The target was a bacterial transcriptional regulator of the AsnC family, or possibly one domain of it.

Target sequence: MATAMVLVTADPGKDRKVAQELKKIKGIEGVCLVSGLYDVVATVRGGSAEDILGTVYDKIRALPGVRGSHTMFCLEV

Starting nanobody sequence: QVQLQESGGGLVQAGGSLRLSCAASGSLFENSPMGWYRQAPGKQREFVAISSGERVLLAGSVKGRFTISRDNAKNTVYLQMNSLEPEDTAVYYCNVDVMDLFYWGQGTQVTVSA

Structure prediction before any mutation:
Amino acid sequence: MATAMVLVTADPGKDRKVAQELKKIKGIEGVCLVSGLYDVVATVRGGSAEDILGTVYDKIRALPGVRGSHTMFCLEV
Amino acid sequence: QVQLQESGGGLVQAGGSLRLSCAASGSLFENSPMGWYRQAPGKQREFVAISSGERVLLAGSVKGRFTISRDNAKNTVYLQMNSLEPEDTAVYYCNVDVMDLFYWGQGTQVTVSA
């Protein structure tokens, strides 16, 4: 079981819509609107790092209103 | 800014092959991920392939039929599409990721007839 934090940049005015759509994606457990360089942070889980990257490329990056993303894999402590 | 120019689309019969090209210009990093997405009429845009440094990832639906490659001297990514099926018909978009921001080309139409 793998976990990542995915930082998302949205088109202007689209951050709330992007956050709501992210919440619908299987494997996403938490979504927050944030300030700073990114607009949304999502916690993504999967069976492996490859599963998480599949979610990023297939679901997150393809989502209307997403301008960019950065994936940070987590080590659980 | 990054500008992307796709080429190589067209009409082909099922079982045929096409090679798409995407030349990038502007402020790029040598290892900026580059790849391809496609969108068929009435469907959401879907991932096809990405090349990041020495690593590539292909969507399951195209593994074994499509290959992605790069020419770093030309800042150009290629998608070799073999054994094309009518279900591959879509507008194919080039994509590059520069400092976590996505840039998209205008798209090139690929049509596969039975």

The site on the target comprised a helix bearing Tyr57 and Asp58, a loop containing Arg61, and a strand running from Arg67 to His70. Residues are numbered sequentially along each chain, not by an antibody scheme. All structures and binding outcomes described here were computed, and none was measured.

In the starting model, binder Tyr37, Phe47, Ile50 and Leu57 gathered around target Tyr57, while CDR3 met target Arg61 and formed backbone hydrogen bonds with the strand. Each design made one substitution in the parent sequence, meaning the best sequence up to that point.

## Design 1: D100H

Binder Asp100, in CDR3, hydrogen-bonded to target Tyr38 and His70 and paired with the backbone of Ser69. With histidine in its place, predicted binding was essentially unchanged, and the parent sequence was retained. His100 kept the bonds to Ser69 and His70 but not to Tyr38, suggesting that neither that bond nor the negative charge was essential.

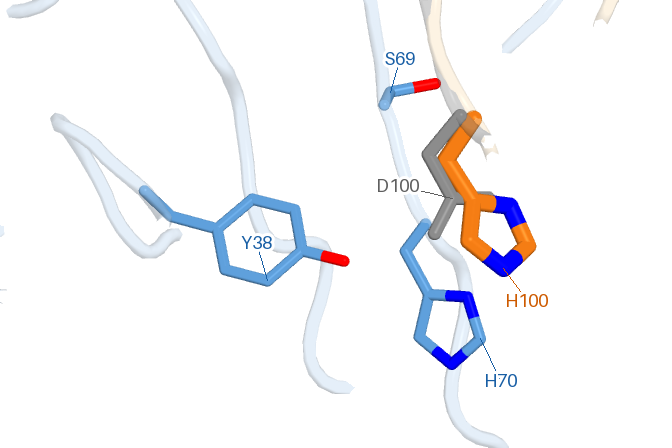
D100H with target Tyr38, Ser69 and His70, showing the old side chain in gray, the new one in orange and target residues in blue. Only one of the repeated predictions is pictured each time, with dashes for its possible hydrogen bonds; the discussion ignores those that don't recur across predictions.

## Design 2: D100F

Phenylalanine replaced the same aspartate, which lay against target Ser69 and His70. The substitution was disfavored by the calculation and was dropped. No reliable pose emerged, but a large nonpolar ring may be ill suited to a position that supplied side-chain hydrogen bonds.

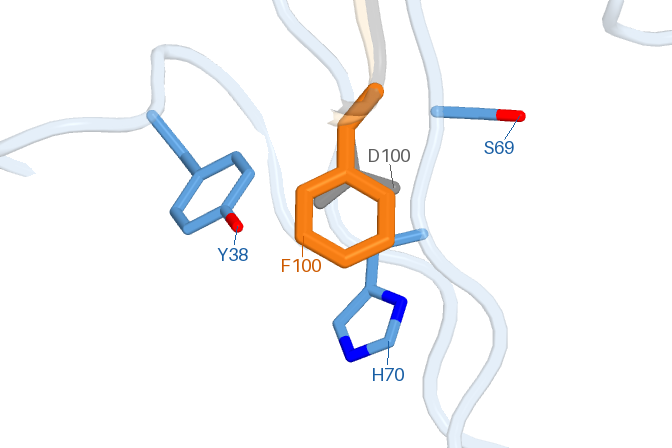
D100F beside target Tyr38, Ser69 and His70.

## Design 3: D100T

Binder Asp100, the partner of target Tyr38, Ser69 and His70, was next changed to threonine. Predicted binding was weaker, so aspartate stayed. The complex could not be modelled with confidence; threonine's short, β-branched side chain may have fitted poorly against the strand.

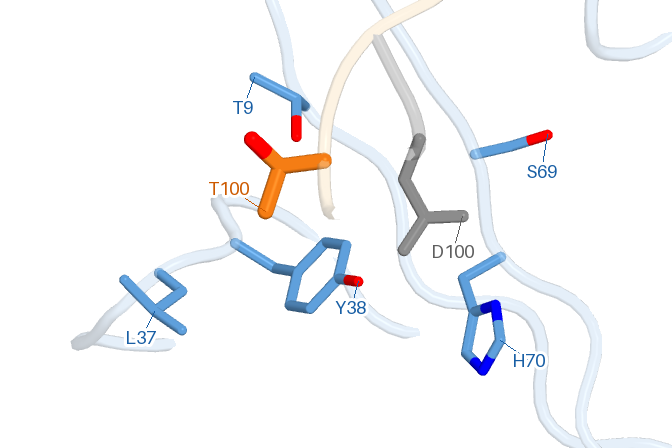
D100T with nearby target residues, including Tyr38, Ser69 and His70.

## Design 4: D97Y

Tyrosine replaced CDR3 Asp97, which only grazed target Arg61 and Ser69. This design was predicted to bind more weakly and was set aside. Its placement was uncertain, although crowding of the binder loop by the bulky ring is one possible cause.

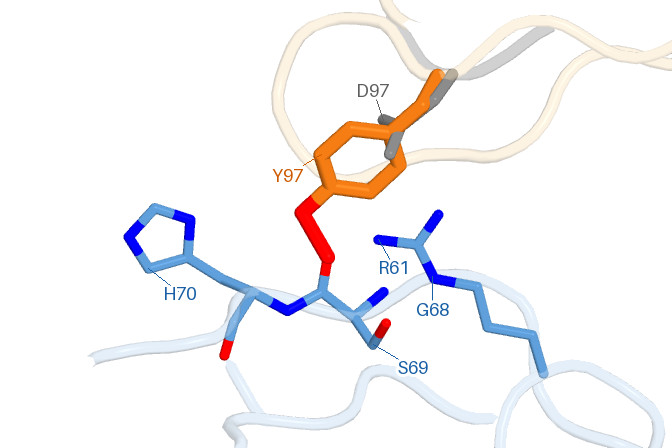
D97Y near target Arg61, Gly68, Ser69 and His70.

## Design 5: L57R

In CDR2, binder Leu57 rested against target Tyr57 and was changed to arginine. The modelled interface improved, and L57R entered the parent sequence. Arg57 lay against target Gly54 and formed a salt bridge with Asp58. Elsewhere, binder Tyr37 gained contact with target Arg61, and binder Leu101 lost contact with target Thr9. The longer side chain probably engaged the helix more fully than leucine had.

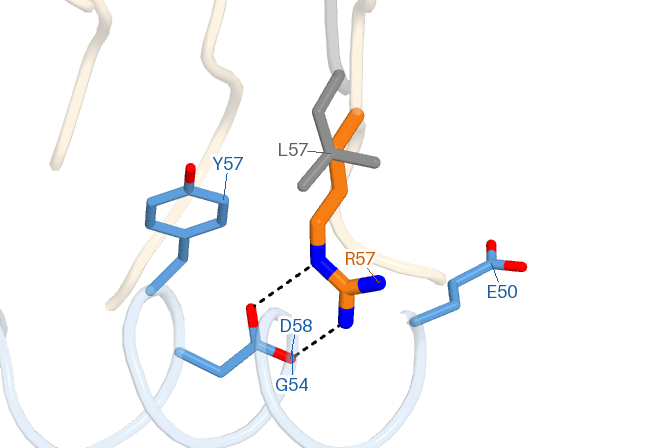
L57R with target Glu50, Gly54, Tyr57 and Asp58.

## Design 6: F102E

Glutamate replaced CDR3 Phe102, which contacted target Arg61 and the stretch from Val66 to Ser69 and paired with the Arg67 backbone. Predicted binding was much weaker, and the substitution was discarded. No dependable pose was found. Despite the nearby target arginines, a carboxylate apparently could not stand in for the broad aromatic surface.

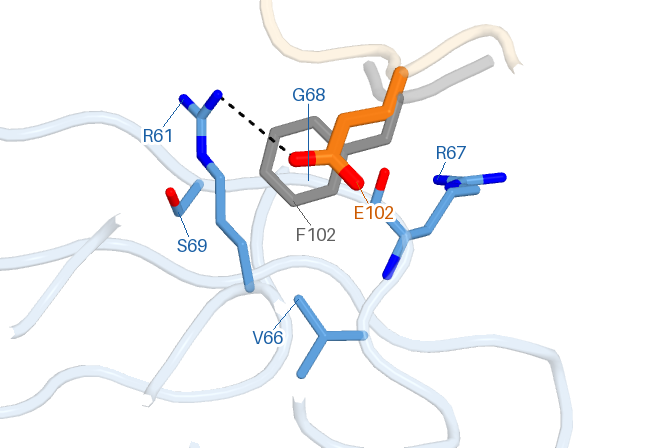
F102E with target Arg61 and Val66 through Ser69.

## Design 7: D100S

In the current parent sequence, binder Asp100 bonded to target His70 and the Ser69 backbone. With serine there, the modelled interface deteriorated, and aspartate was kept. Ser100 preserved both bonds and added another to the Ser69 backbone, but no longer packed against that residue. The extra bond may not have compensated for the smaller contact surface.

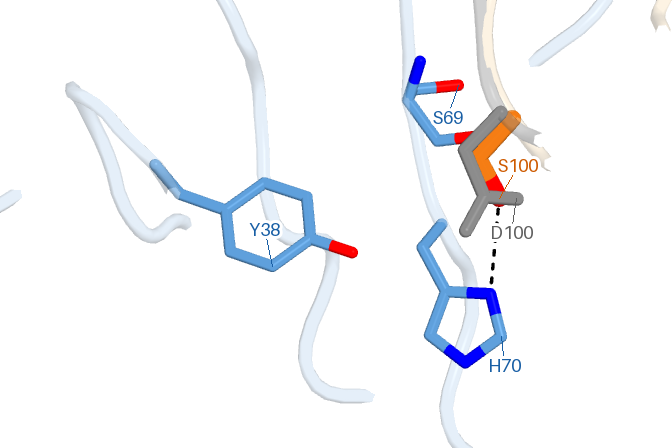
D100S beside target Tyr38, Ser69 and His70.

## Design 8: D97P

Proline replaced binder Asp97, which now lay against target Arg61 and formed a salt bridge with it. The calculation showed no clear preference, leaving the parent sequence as it was. Pro97 only brushed Arg61, but binder Pro33 gained contact with target Tyr57 and a backbone hydrogen bond to Arg61. These gains may have offset the lost salt bridge.

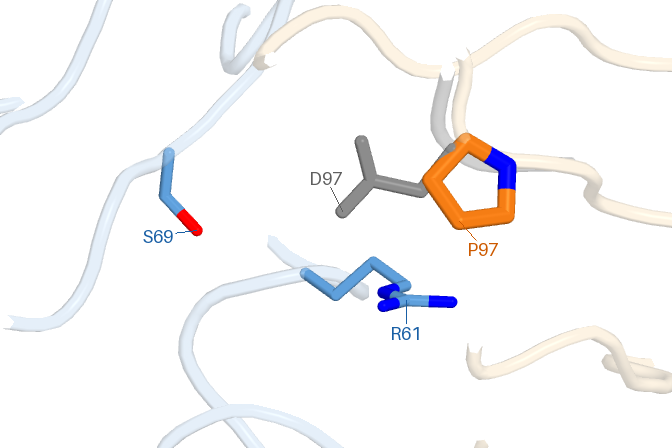
D97P near target Arg61 and Ser69.

## Design 9: L101Y

CDR3 Leu101, in marginal contact with target Arg67 and Gly68, was changed to tyrosine. Predicted binding stayed about the same, and leucine was retained. Tyr101 packed against Arg67 and hydrogen-bonded to it, so the contacts alone did not explain the lack of benefit.

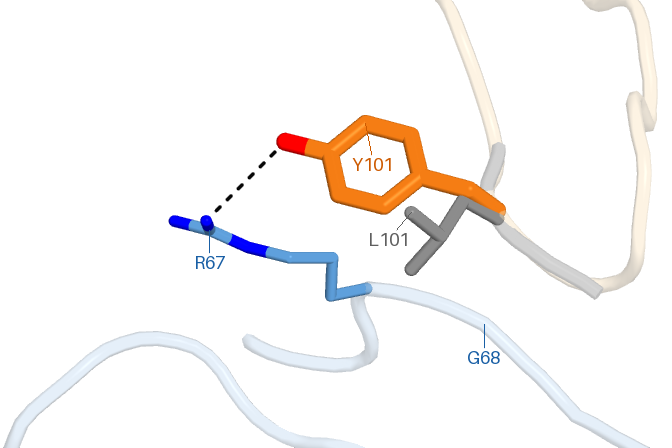
L101Y with target Arg67 and Gly68.

## Design 10: D100T

Threonine again replaced binder Asp100 opposite target Ser69 and His70, this time with L57R present. The design was strongly disfavored by the calculation and was not kept. It gave no reliable pose. Together with the serine result, this suggested that a small hydroxyl side chain could not reproduce the fit of aspartate or histidine.

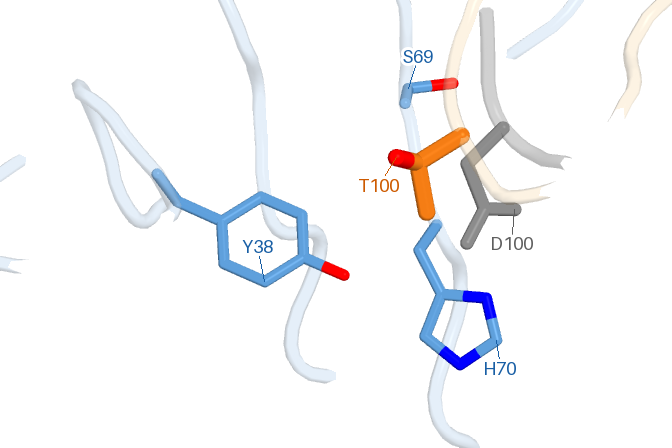
D100T beside target Tyr38, Ser69 and His70.

## Design 11: F102D

Binder Phe102, lying against target Arg61 and the strand, was changed to aspartate. The design was predicted to bind far more weakly and was rejected. It could not be placed with confidence. As with glutamate, the likely costs were lost ring packing and the removal of water from a charged group.

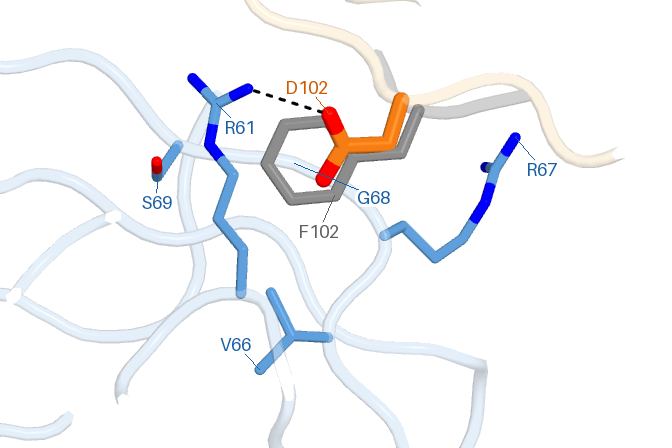
F102D with target Arg61 and Val66 through Ser69.

## Design 12: I50Q

Glutamine replaced CDR2 Ile50, which packed against target Tyr57. The modelled interface deteriorated sharply, so isoleucine remained. Although no trustworthy pose was available, a flexible polar amide was probably a poor replacement for a hydrophobic surface beside the tyrosine.

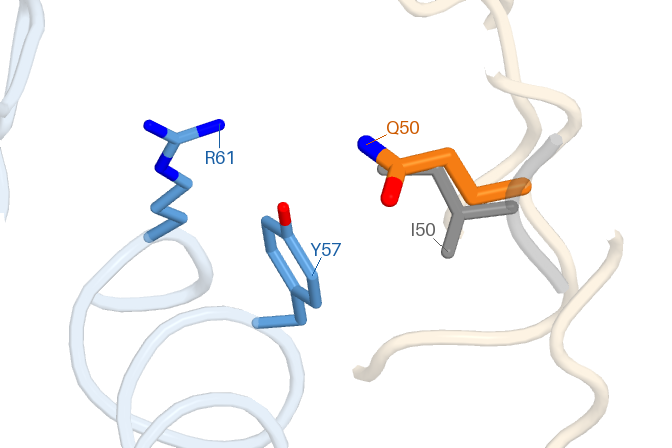
I50Q near target Tyr57 and Arg61.

## Design 13: R57W

Binder Arg57, which contacted target Gly54 and formed a salt bridge with Asp58, was changed to tryptophan. Predicted binding was little changed, and arginine stayed. Trp57 packed instead against target Leu53 and Tyr57. The helix thus seemed to accept either charge pairing or broad nonpolar contact from a large side chain here.

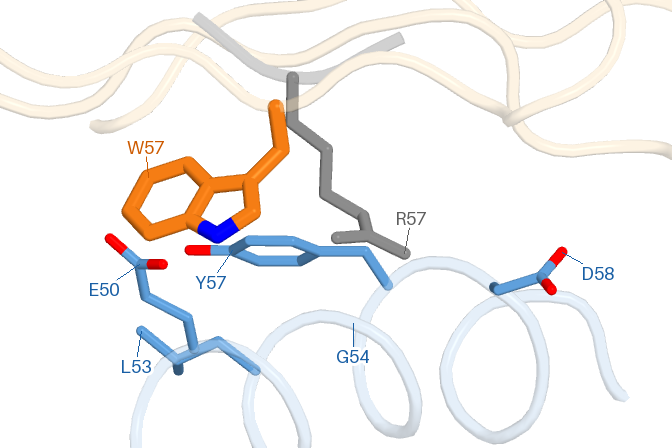
R57W with target Glu50, Leu53, Gly54, Tyr57 and Asp58.

## Design 14: F102Y

Tyrosine replaced binder Phe102, which contacted target Arg61 and Val66 through Ser69. This substitution was favored by the calculation and joined L57R in the parent sequence. Tyr102 retained most of the packing and the backbone bond to Arg67, and now hydrogen-bonded to Ser69. Binder Trp104 also came into contact with target Arg61. The gain plausibly came from adding a polar group while preserving the ring.

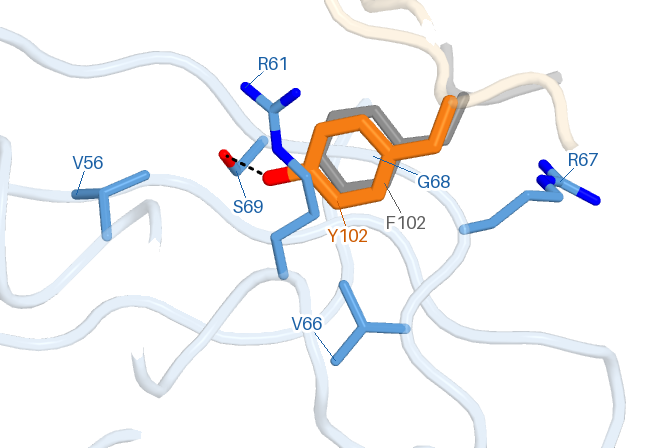
F102Y with target Val56, Arg61 and Val66 through Ser69.

## Design 15: R55N

CDR2 Arg55, which had no consistent contact with the target, was changed to asparagine. The modelled interface neither improved nor deteriorated, and the substitution was not carried forward. Asn55 also lacked a steady partner, as expected for a position outside the interface.

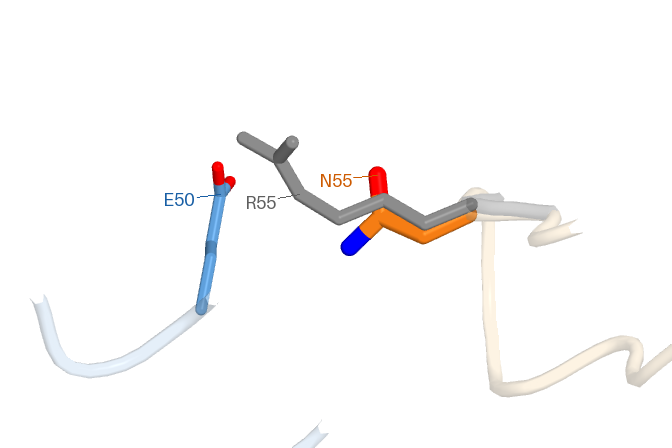
R55N shown with target Glu50.

## Design 16: Y102P

Proline replaced binder Tyr102, which lay against target Arg61 and bonded to Ser69 and the Arg67 backbone. Predicted binding was far weaker, so tyrosine was kept. No convincing pose resulted. Proline lacks both an aromatic ring and a backbone amide hydrogen, and could have disrupted packing and strand pairing together.

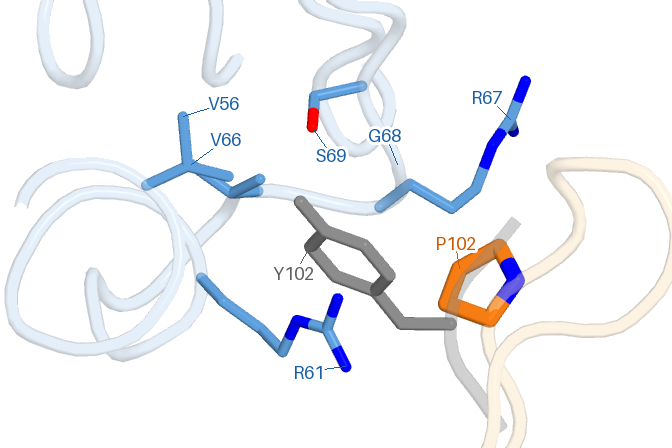
Y102P laid onto the earlier design's pose, with target Val56, Arg61 and Val66 through Ser69.

## Design 17: N95D

CDR3 Asn95, which hydrogen-bonded to target Arg61, was changed to aspartate. The design was predicted to bind more weakly and was dropped. Asp95 formed a salt bridge with Arg61, but binder Trp104 lost its contact with that arginine. That loss, or the cost of a second negative charge near binder Asp97, may have outweighed the new pairing.

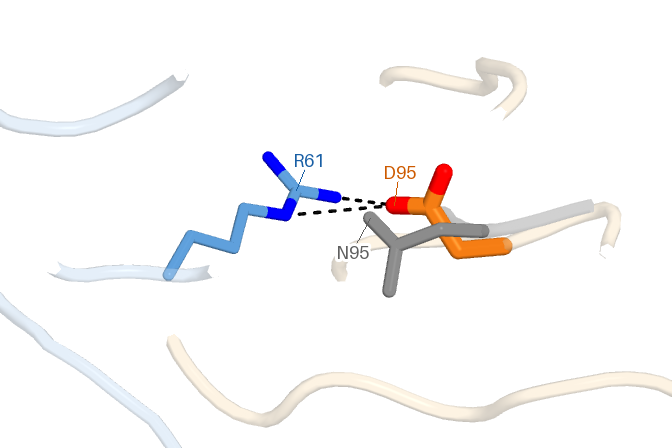
N95D beside target Arg61.

## Design 18: P33T

Threonine replaced CDR1 Pro33, which only lightly touched target Tyr57 and Arg61. Predicted binding was stronger, and the substitution was adopted. Thr33 hydrogen-bonded to Arg61, probably helping by giving that arginine another polar partner without adding charge.

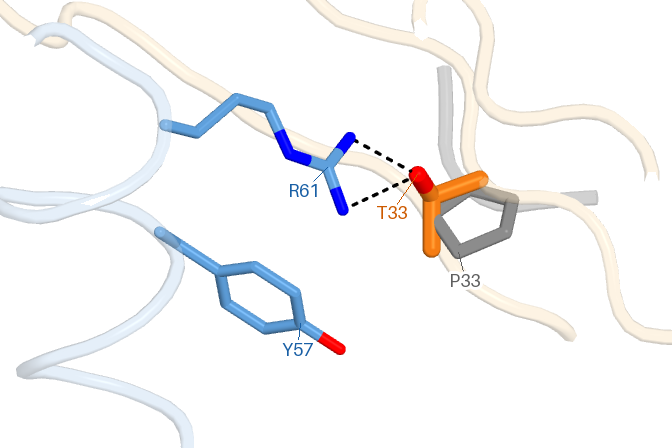
P33T near target Tyr57 and Arg61.

## Final sequence and interface preferences

The best design combined P33T, L57R and F102Y. It was predicted to bind far more tightly than the starting nanobody, although confidence in its modelled interface was moderate.

Final sequence: QVQLQESGGGLVQAGGSLRLSCAASGSLFENSTMGWYRQAPGKQREFVAISSGERVRLAGSVKGRFTISRDNAKNTVYLQMNSLEPEDTAVYYCNVDVMDLYYWGQGTQVTVSA

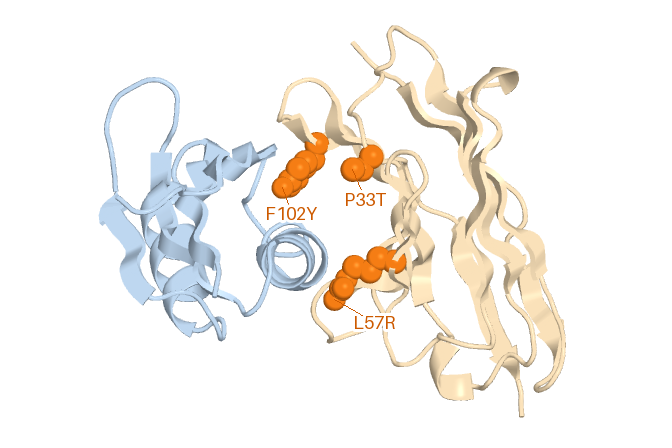
The final complex, with the target in pale blue, the binder in pale orange and the P33T, L57R and F102Y side chains as orange spheres.

Along the target strand, the predictions favored backbone pairing through binder positions 100 and 102. Position 102 called for an aromatic ring, preferably tyrosine, while position 100 did best with aspartate or histidine. At the target helix, they favored hydrophobic isoleucine at binder position 50 and a large residue, arginine or tryptophan, at 57. Framework Tyr37 and Phe47 also contacted this helix but were not varied. Around target Arg61, the preferred arrangement combined neutral hydrogen-bonding residues at binder positions 33 and 95 with aromatic packing and either aspartate or proline at 97.

The calculations argued against acidic residues or proline at binder position 102, phenylalanine, serine or threonine at 100, glutamine at 50, tyrosine at 97 and aspartate at 95. An added hydrogen bond or salt bridge did not by itself ensure stronger predicted binding, particularly when existing packing was lost.